User: What chemical problem does this site on TabA, a toxin-antitoxin biofilm protein from Clostridium, pose for an 88-residue minibinder?

Target sequence: MILDKIENSKQYFCLNSNLEKAFKFLVDNNFKELADGRYEIDSDNVYALVQSYTTKDCKDNKWESHEKYIDIQYIASGEETIVWTPVKELTISENLLEERDVIFYNETNYFSDLNLKEGYFGIFFPEDGHKPCFISNKPAEIKKVVLKVKA

Starting binder: RRRLSEEEAERLADAFKEALNARFGSDGNGLSDQARRILFEAYEAGLDADEVLRRLEEARRIARQMEYDEAEELLDELEREVERLMRR

In silico complex, binder last:
Amino acid sequence: MILDKIENSKQYFCLNSNLEKAFKFLVDNNFKELADGRYEIDSDNVYALVQSYTTKDCKDNKWESHEKYIDIQYIASGEETIVWTPVKELTISENLLEERDVIFYNETNYFSDLNLKEGYFGIFFPEDGHKPCFISNKPAEIKKVVLKVKA
Amino acid sequence: RRRLSEEEAERLADAFKEALNARFGSDGNGLSDQARRILFEAYEAGLDADEVLRRLEEARRIARQMEYDEAEELLDELEREVERLMRR
Repeated sequence: MILDKIENSKQYFCLNSNLEKAFKFLVDNNFKELADGRYEIDSDNVYALVQSYTTKDCKDNKWESHEKYIDIQYIASGEETIVWTPVKELTISENLLEERDVIFYNETNYFSDLNLKEGYFGIFFPEDGHKPCFISNKPAEIKKVVLKVKA
Repeated sequence: RRRLSEEEAERLADAFKEALNARFGSDGNGLSDQARRILFEAYEAGLDADEVLRRLEEARRIARQMEYDEAEELLDELEREVERLMRR
């Protein structure tokens, strides 16, 4: 797992050949003007999900991980707390890898809070369990970009 | 002429969010929140079934643009429940 600001993204390009394409999409776009939806950056090797929503408590959200794609979760506007722990600390509740690229996990008390504000990103590799959550403040409106980079 | 109650709007929004999350996890958050806003506006403004369905069509365009094939199926189910509750 990596938590950093967009200005520091270049140091991570060596980790996967497609990360540079994903970060270039983030740098080259004004997300206040870009419509929500899916954007193909390099066929199914690199694509983006541009999302708008109000952050909410995460009582119904599940711990999740992905095996086919690396997640880059970028905050274009607003802020969000994402909780993180290694998948080795998690127990599987449902494995949907054959139907879609997701595994769900049971709740845990062993995790770290990742506080993301505008201009920050988290990189979640297949070994990284994550769950979106509210920070301790009130819910806020968010514009978020979830980049999917084939692992 | 039937209108959604607050309880019905909440139940429909929660069911849709649960179904999206069960299939897509947090990738469905934007779409589920959009549907929730539409359903609560329907309650608050007293929208009729046709107006609710027209607004849910905006959510369908976003689901289609996001290439969530199963998200469109879940929107179909939501629309059927809206019709059942508001036109019976």

Reply: The site mixes acidic, basic and nonpolar side chains, mostly on strands and loops. A binder must fit that surface while compensating for the water it strips from polar groups. All structures and binding changes here are computed predictions, not measurements.

User: Binder Ala22 grazes target Leu96 and Phe104, binder Gln65 skims target Asp36, Gly37 and Arg38, and binder Met66 has no steady partner. Does p.Ala22Glu + p.Gln65Glu + p.Met66Leu improve binding?

Reply: No, predicted binding is worse, so the start remains the reference, the best design so far. No reliable pose emerges, and no single swap can be blamed.

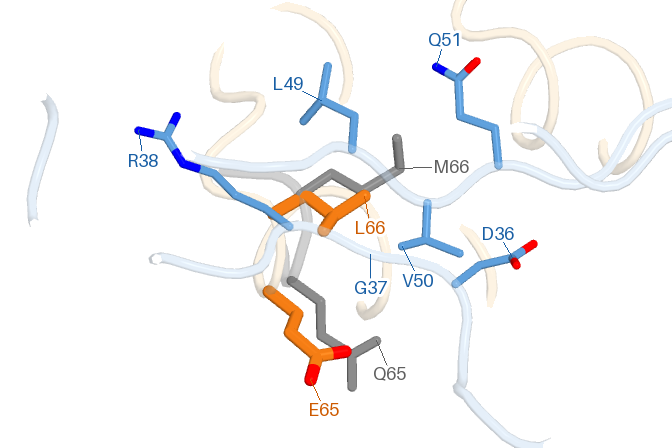
Swaps p.Met66Leu + p.Gln65Glu appear near target Asp36, Arg38 and Leu49, with old side chains gray, new ones orange and target residues blue. These views use one predicted model apiece and draw its polar contacts as dashes; a bond that most other predictions lack is treated as absent in the text.

User: Binder Arg23, in helix 1, rests against target Arg100 despite their like charges and makes a backbone hydrogen bond to it. Which binds more tightly, p.Arg23Glu or the reference?

Reply: The reference, by a wide predicted margin. The variant cannot be placed confidently. Arginines can stack their flat ends, so packing may matter more here than opposite charges.

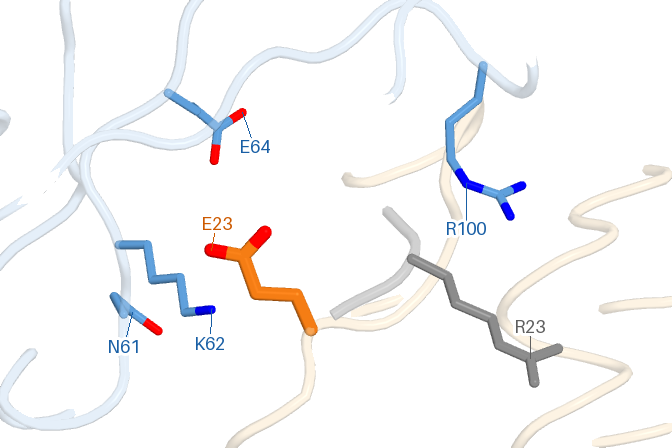
Swap p.Arg23Glu is shown with target Glu64 and Arg100.

User: Binder Lys17 brushes target Asn61, while binder Asp33 lies against target Tyr53 and hydrogen-bonds to the target's Thr54 backbone. Would p.Lys17Tyr + p.Asp33Gly + p.Gln65Glu compromise the hold?

Reply: Yes, the modelled hold weakens. The pose changes, with Tyr17 and Gly33 lacking steady partners and Glu65 only skimming target Arg38 and Leu49. Their separate effects are unknown.

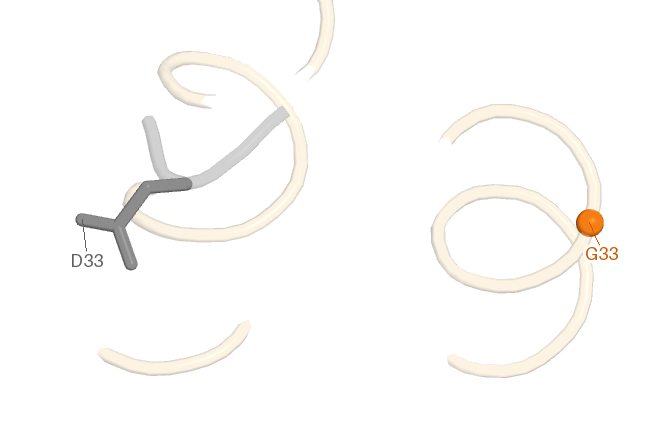
Swap p.Asp33Gly is shown with no target residue in range.

User: Binder Asp27, in helix 2, meets target Leu49, makes a backbone hydrogen bond to target Gln51 and salt-bridges target Lys148. Binder Gly30 grazes target Gln51, Ser52 and Tyr53. Does p.Ala22Thr + p.Asp27Leu + p.Gly30Trp reduce the hold?

Reply: Yes, the predicted hold is greatly reduced, with no dependable pose. Tryptophan might crowd the target strand, but this trial does not isolate it.

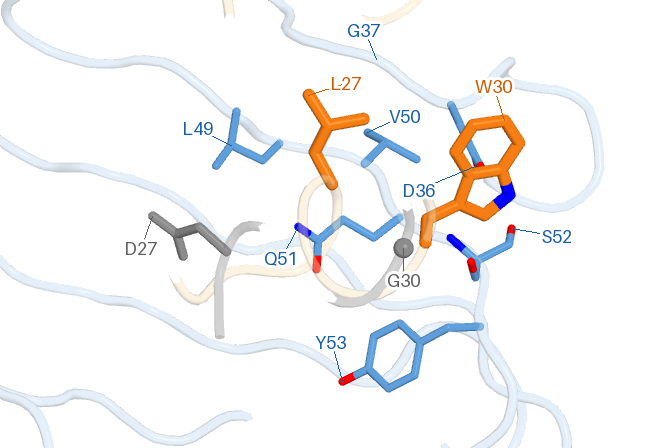
Swaps p.Asp27Leu + p.Gly30Trp appear beside target Leu49, Gln51 and Tyr53.

User: Binder Phe24, ending helix 1, lightly touches target Arg100. Is p.Phe24Asn a poorer binder than the reference?

Reply: Yes, it is predicted to be poorer. The binder sits differently, with Asn24 just reaching target Lys56. The aromatic ring may help support the original arrangement.

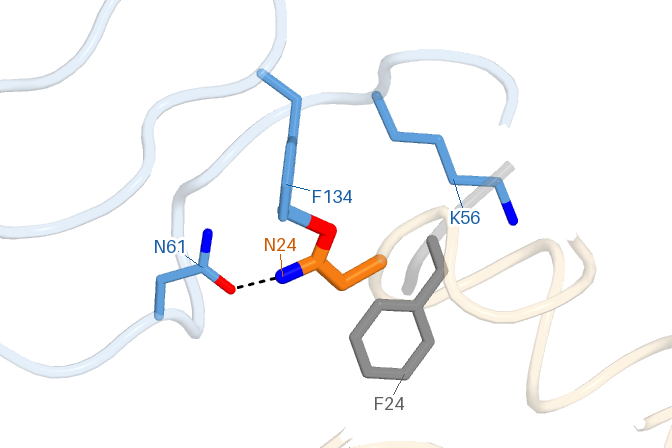
Swap p.Phe24Asn is drawn with target Lys56, Asn61 and Phe134.

User: Binder Asn29, in helix 2, lies against target Tyr53. I only have budget for variants that improve binding. Does p.Asn29Leu qualify?

Reply: It qualifies: predicted binding rises sharply, and this becomes the reference. Leu29 keeps the Tyr53 contact, and binder Phe24 now settles against target Arg100. Leucine probably suits the aromatic ring because it covers it without burying a polar amide.

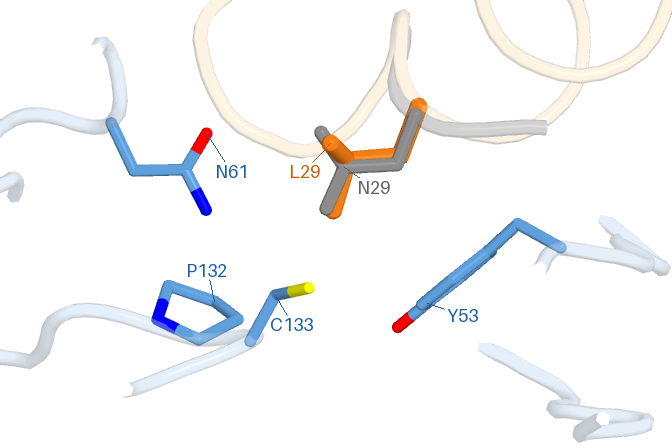
Swap p.Asn29Leu is shown beside target Tyr53 and Pro132.

User: Binder Gly28, next door, just reaches target Gln51. Does p.Gly28Ser make binding better?

Reply: No, computed binding is worse. In a changed pose, Ser28 rests against target Asp36 and hydrogen-bonds to it. Even a small side chain may be awkward to fit in this version of the binder.

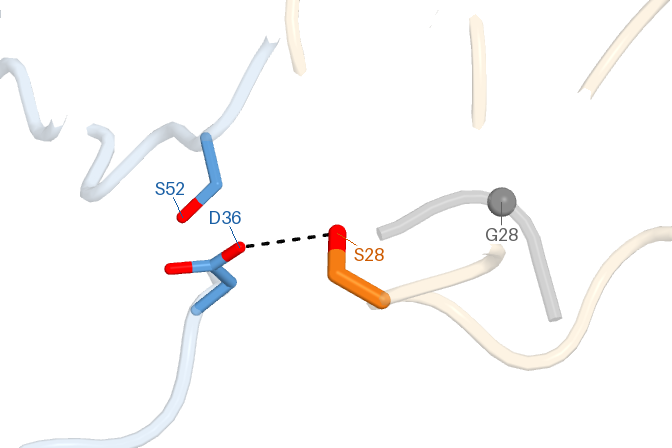
Swap p.Gly28Ser appears with target Asp36 and Ser52.

User: Binder Ala59, in helix 3, has no lasting target contact. Which binds more tightly, p.Ala59Val or the reference?

Reply: Neither; they are predicted to be equivalent, so the reference stands. Val59 also lacks a partner, which probably explains the tie. The backbone hydrogen bond to target Gln51 passes from binder Asp27 to binder Gly30.

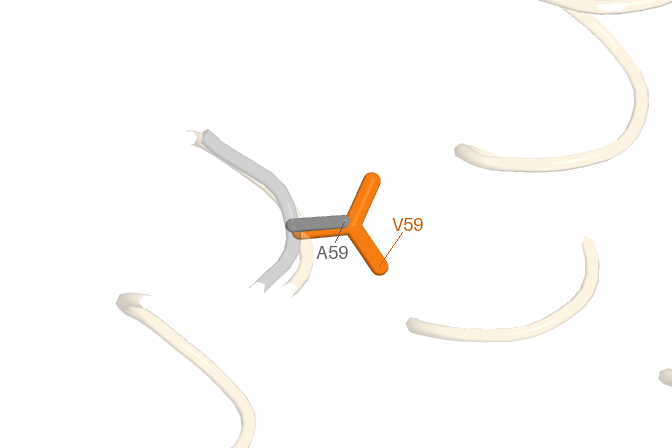
Swap p.Ala59Val is drawn with no target residue nearby.

User: Binder Glu67, in a loop, salt-bridges target Arg38. Would p.Glu67Pro compromise the hold?

Reply: Unlikely; the modelled hold stays about the same, and the swap is not kept. Pro67 has no steady partner, and binder Phe24 loses its packing against target Arg100. The bridge may be worth little because water competes for both charges.

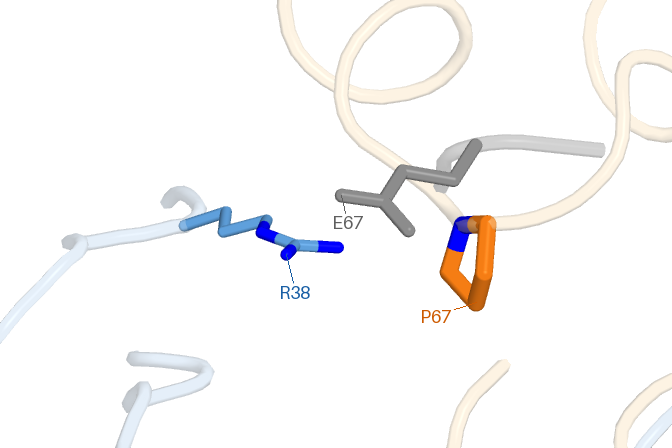
Swap p.Glu67Pro is shown with target Arg38.

User: Binder Asp14 and Tyr68 have no steady partners, and binder Gly28 skims target Gln51. Does p.Asp14Leu + p.Gly28Glu + p.Tyr68Gln reduce the hold?

Reply: Yes, the predicted loss is large, and no convincing pose remains. Glu28 might be crowded, or repelled by target Glu64, though the other swaps could contribute.

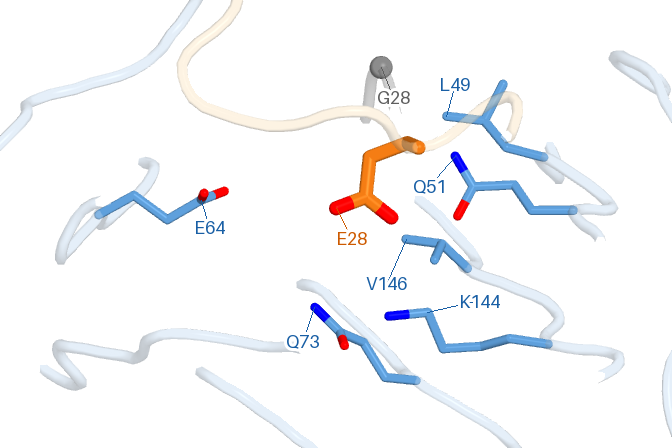
Swap p.Gly28Glu appears among target Gln51, Glu64, Gln73 and Val146.

User: Binder Arg37, in helix 2, salt-bridges target Glu141 in the reference. Is p.Arg37Met a poorer binder?

Reply: No, it is computed to be equivalent, and Arg37 stays. Met37 makes no lasting contact, while binder Arg36 comes near the like-charged target Lys56. This bridge also seems dispensable.

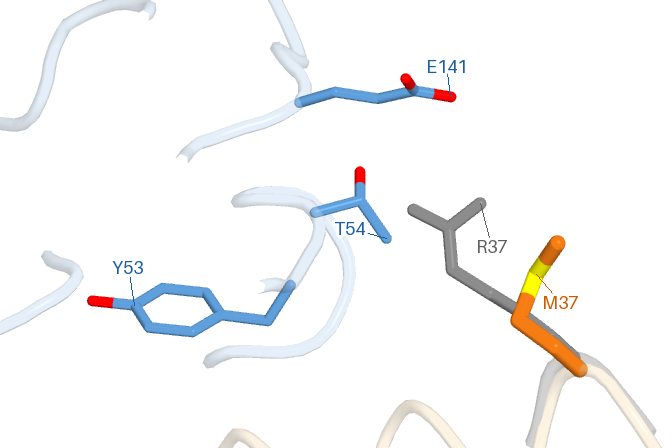
Swap p.Arg37Met is drawn with target Tyr53, Thr54 and Glu141.

User: Binder Asp33, in helix 2, still touches target Tyr53 and the Thr54 backbone. With a budget only for improvements, does p.Asp33Lys qualify?

Reply: It doesn't; predicted binding falls steeply, and the pose is uncertain. The lost hydrogen bond may matter, or a long, positive side chain may fit poorly against this part of the target.

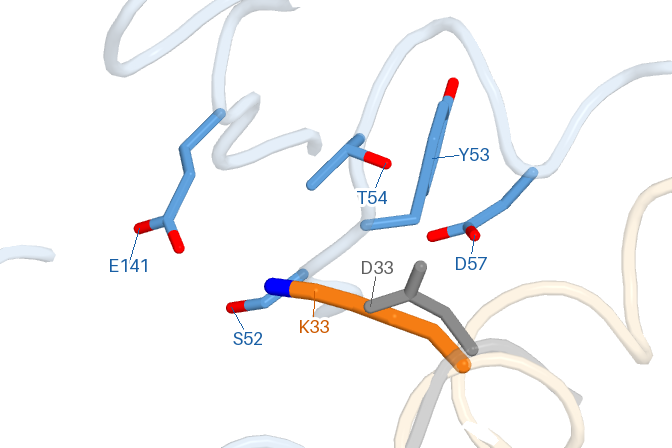
Swap p.Asp33Lys appears near target Tyr53, Thr54 and Asp57.

User: Binder Asp27 retains its contacts with target Leu49, Gln51 and Lys148. Does p.Asp27Ser improve binding?

Reply: No, modelled binding is far worse. The binder shifts, and Ser27 lies against target Ser52 instead. Serine probably offers neither the charge to pair with Lys148 nor enough bulk to cover Leu49.

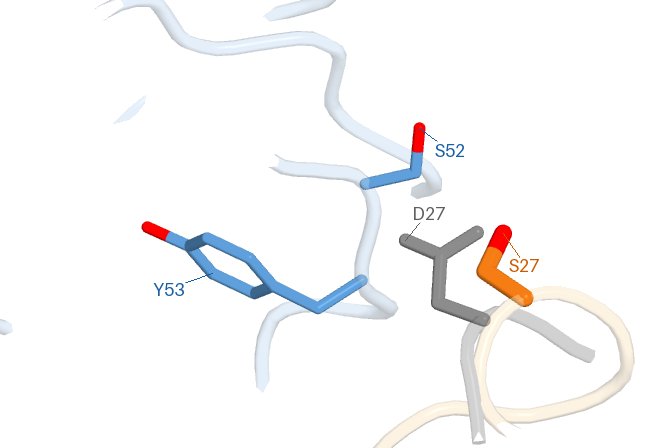
Swap p.Asp27Ser is shown with target Ser52 and Tyr53.

User: Binder Leu29 rests on target Tyr53. Which binds more tightly, p.Leu29Lys or the reference?

Reply: The reference is predicted to bind far more tightly. The variant has no trustworthy pose. Burying lysine's charge is probably costly, and leucine's advantage over both lysine and asparagine suggests a preference for nonpolar surface.

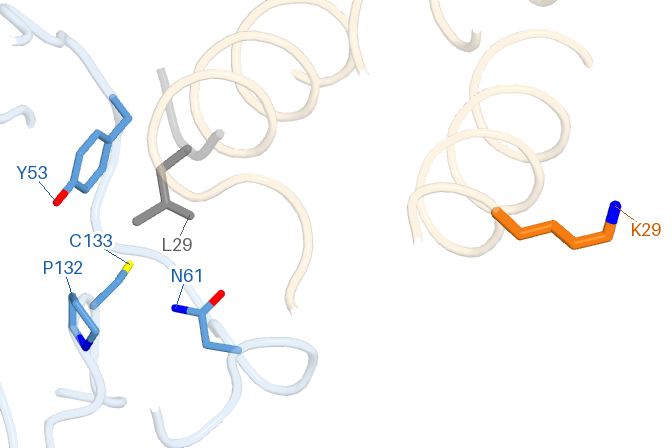
Swap p.Leu29Lys appears beside target Tyr53 and Pro132.

User: Would p.Asp27Met compromise the hold, given that binder aspartate's contacts with target Leu49, Gln51 and Lys148?

Reply: Unlikely; the predicted hold is about the same, so Asp27 stays. Of those contacts, Met27 keeps only Leu49. However, binder Gly30 gains a backbone hydrogen bond to target Gln51, binder Gln65 pairs backbones with target Arg38, and binder Met66 meets target Gly37. These contacts and methionine's larger nonpolar surface may offset the lost salt bridge, as serine apparently cannot.

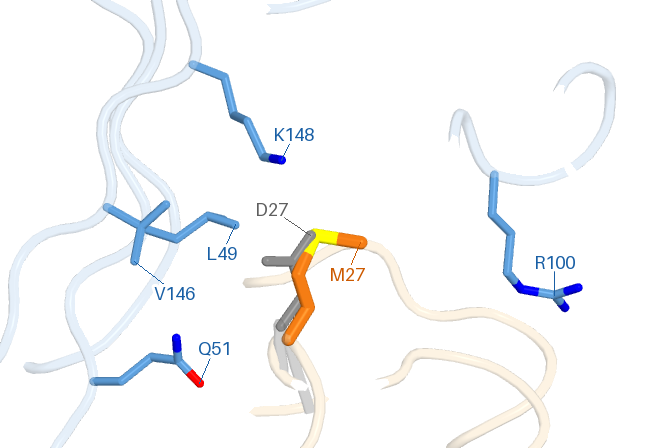
Swap p.Asp27Met is drawn with target Leu49, Gln51 and Lys148.

User: Binder Gly25, between helices 1 and 2, brushes target Glu64 and Phe104. Does p.Gly25Val reduce the hold?

Reply: Yes, the computed hold is much weaker, with no reliable placement. The turn may need glycine's unusual backbone freedom, or lack room for a branched side chain.

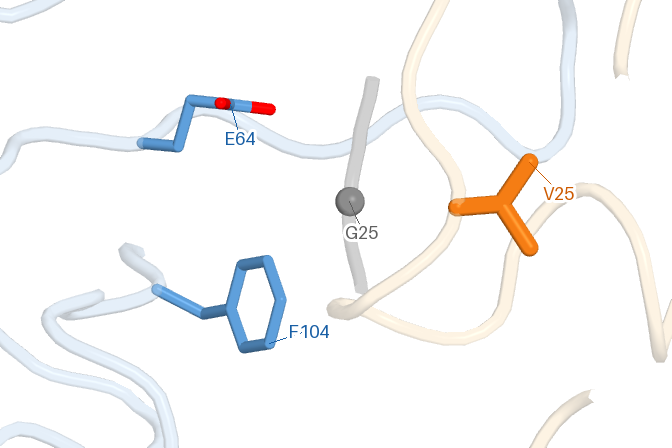
Swap p.Gly25Val is shown near target Glu64 and Phe104.

User: Binder Glu18, in helix 1, has no steady target partner. Is p.Glu18Arg a poorer binder?

Reply: No, it is predicted to be equivalent and is not carried forward. Arg18 only grazes target Asp60, probably too loosely to help. Binder Lys17 now lies against target Lys56, and both it and binder Arg36 bring like charge near that lysine.

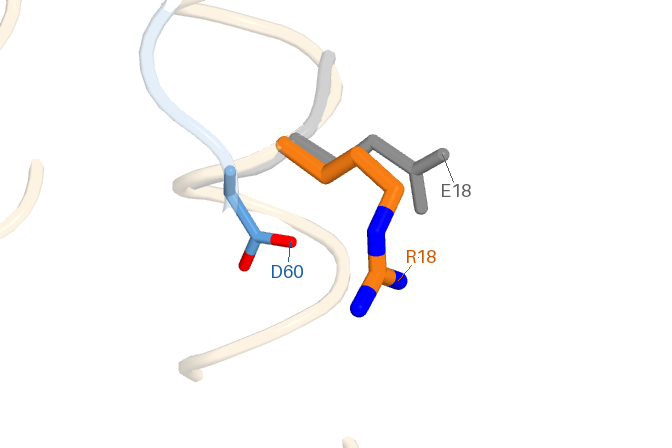
Swap p.Glu18Arg appears with target Asp60.

User: Binder Gly28 skims target Gln51, binder Asp33 contacts target Tyr53 and Thr54, and binder Ala59 has no steady partner. Does p.Gly28Ser + p.Asp33Gly + p.Ala59Val earn a place in my improvements-only budget?

Reply: It does; predicted binding goes up, making this the reference. Ser28 grazes target Gln51, Gly33 brushes target Ser52 and Tyr53, and Val59 has no partner. Binder Leu29 now also reaches target Pro132, and binder Gln34 hydrogen-bonds to target Asp36. Against that, binder Glu18 nears the like-charged target Asp60, binder Arg23 loses its packing against target Arg100, and binder Arg37 loses its salt bridge.

Alone, Ser28 is unfavorable and Val59 neutral, while Gly33 otherwise appears only in a losing combination. Removing the side chain at 33 may let helix 2 settle so that serine fits, but the gain belongs to the swaps together.

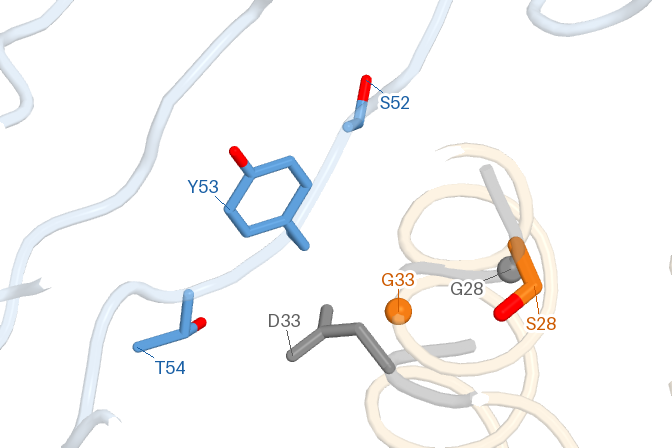
Swaps p.Asp33Gly + p.Gly28Ser are drawn with target Ser52, Tyr53 and Thr54.

User: Binder Lys17 now hydrogen-bonds to target Asn61, while binder Phe24 and Met66 rest on target Arg100 and Leu49, respectively. Does p.Lys17Asn + p.Phe24Tyr + p.Met66Lys make binding better?

Reply: No, predicted binding stays about the same, and the reference stands. Tyr24 and Lys66 preserve the packing, while Asn17 lies against target Asp57 and bonds to its backbone. Binder Asp14, Asn21 and Leu29 gain packing against target Lys59, Asn61 and Asp57, respectively, but binder Asn21 and Arg61 lose hydrogen bonds to the backbones of target Asp60 and Asp36. Gains and losses may cancel.

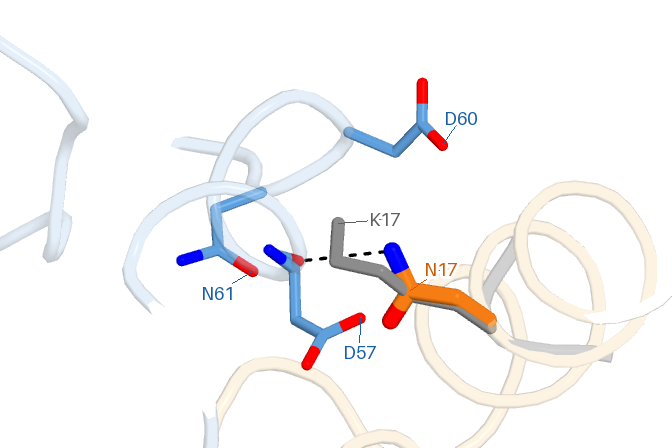
Swap p.Lys17Asn appears near target Asp57, Asp60 and Asn61.

User: Which design is best overall?

Reply: The one carrying p.Gly28Ser + p.Asn29Leu + p.Asp33Gly + p.Ala59Val. It has a confidently modelled interface and is predicted to bind far better than the start.

Final binder: RRRLSEEEAERLADAFKEALNARFGSDSLGLSGQARRILFEAYEAGLDADEVLRRLEEVRRIARQMEYDEAEELLDELEREVERLMRR

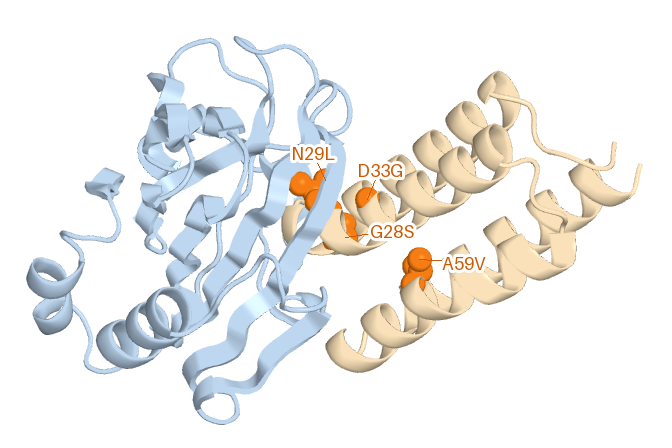
The whole final complex shows the target in pale blue and the binder in pale orange, with side chains that differ from the start as orange spheres.

User: What does this target want from a binder?

Reply: The predictions favor an interface built around the end of helix 1 and the start of helix 2. The clearest preference is nonpolar leucine at binder position 29, against target Tyr53 and Pro132. Position 27 accepts aspartate, pairing with target Lys148, or methionine, with both covering target Leu49. Glycine suits the turn at 25, while arginine at 23 and an aromatic ring at 24 suit target Arg100. Binder Ser26 hydrogen-bonds to target Glu64, and binder Glu70 salt-bridges target Arg100, though no trial tests either.

Binder Ser28 and Gly33 are favored only as a set with Val59, and the salt bridges from binder positions 37 and 67 look optional. The predictions argue against glutamate at 23, asparagine at 24, valine at 25, serine at 27, serine alone at 28, and lysine at 29 or 33.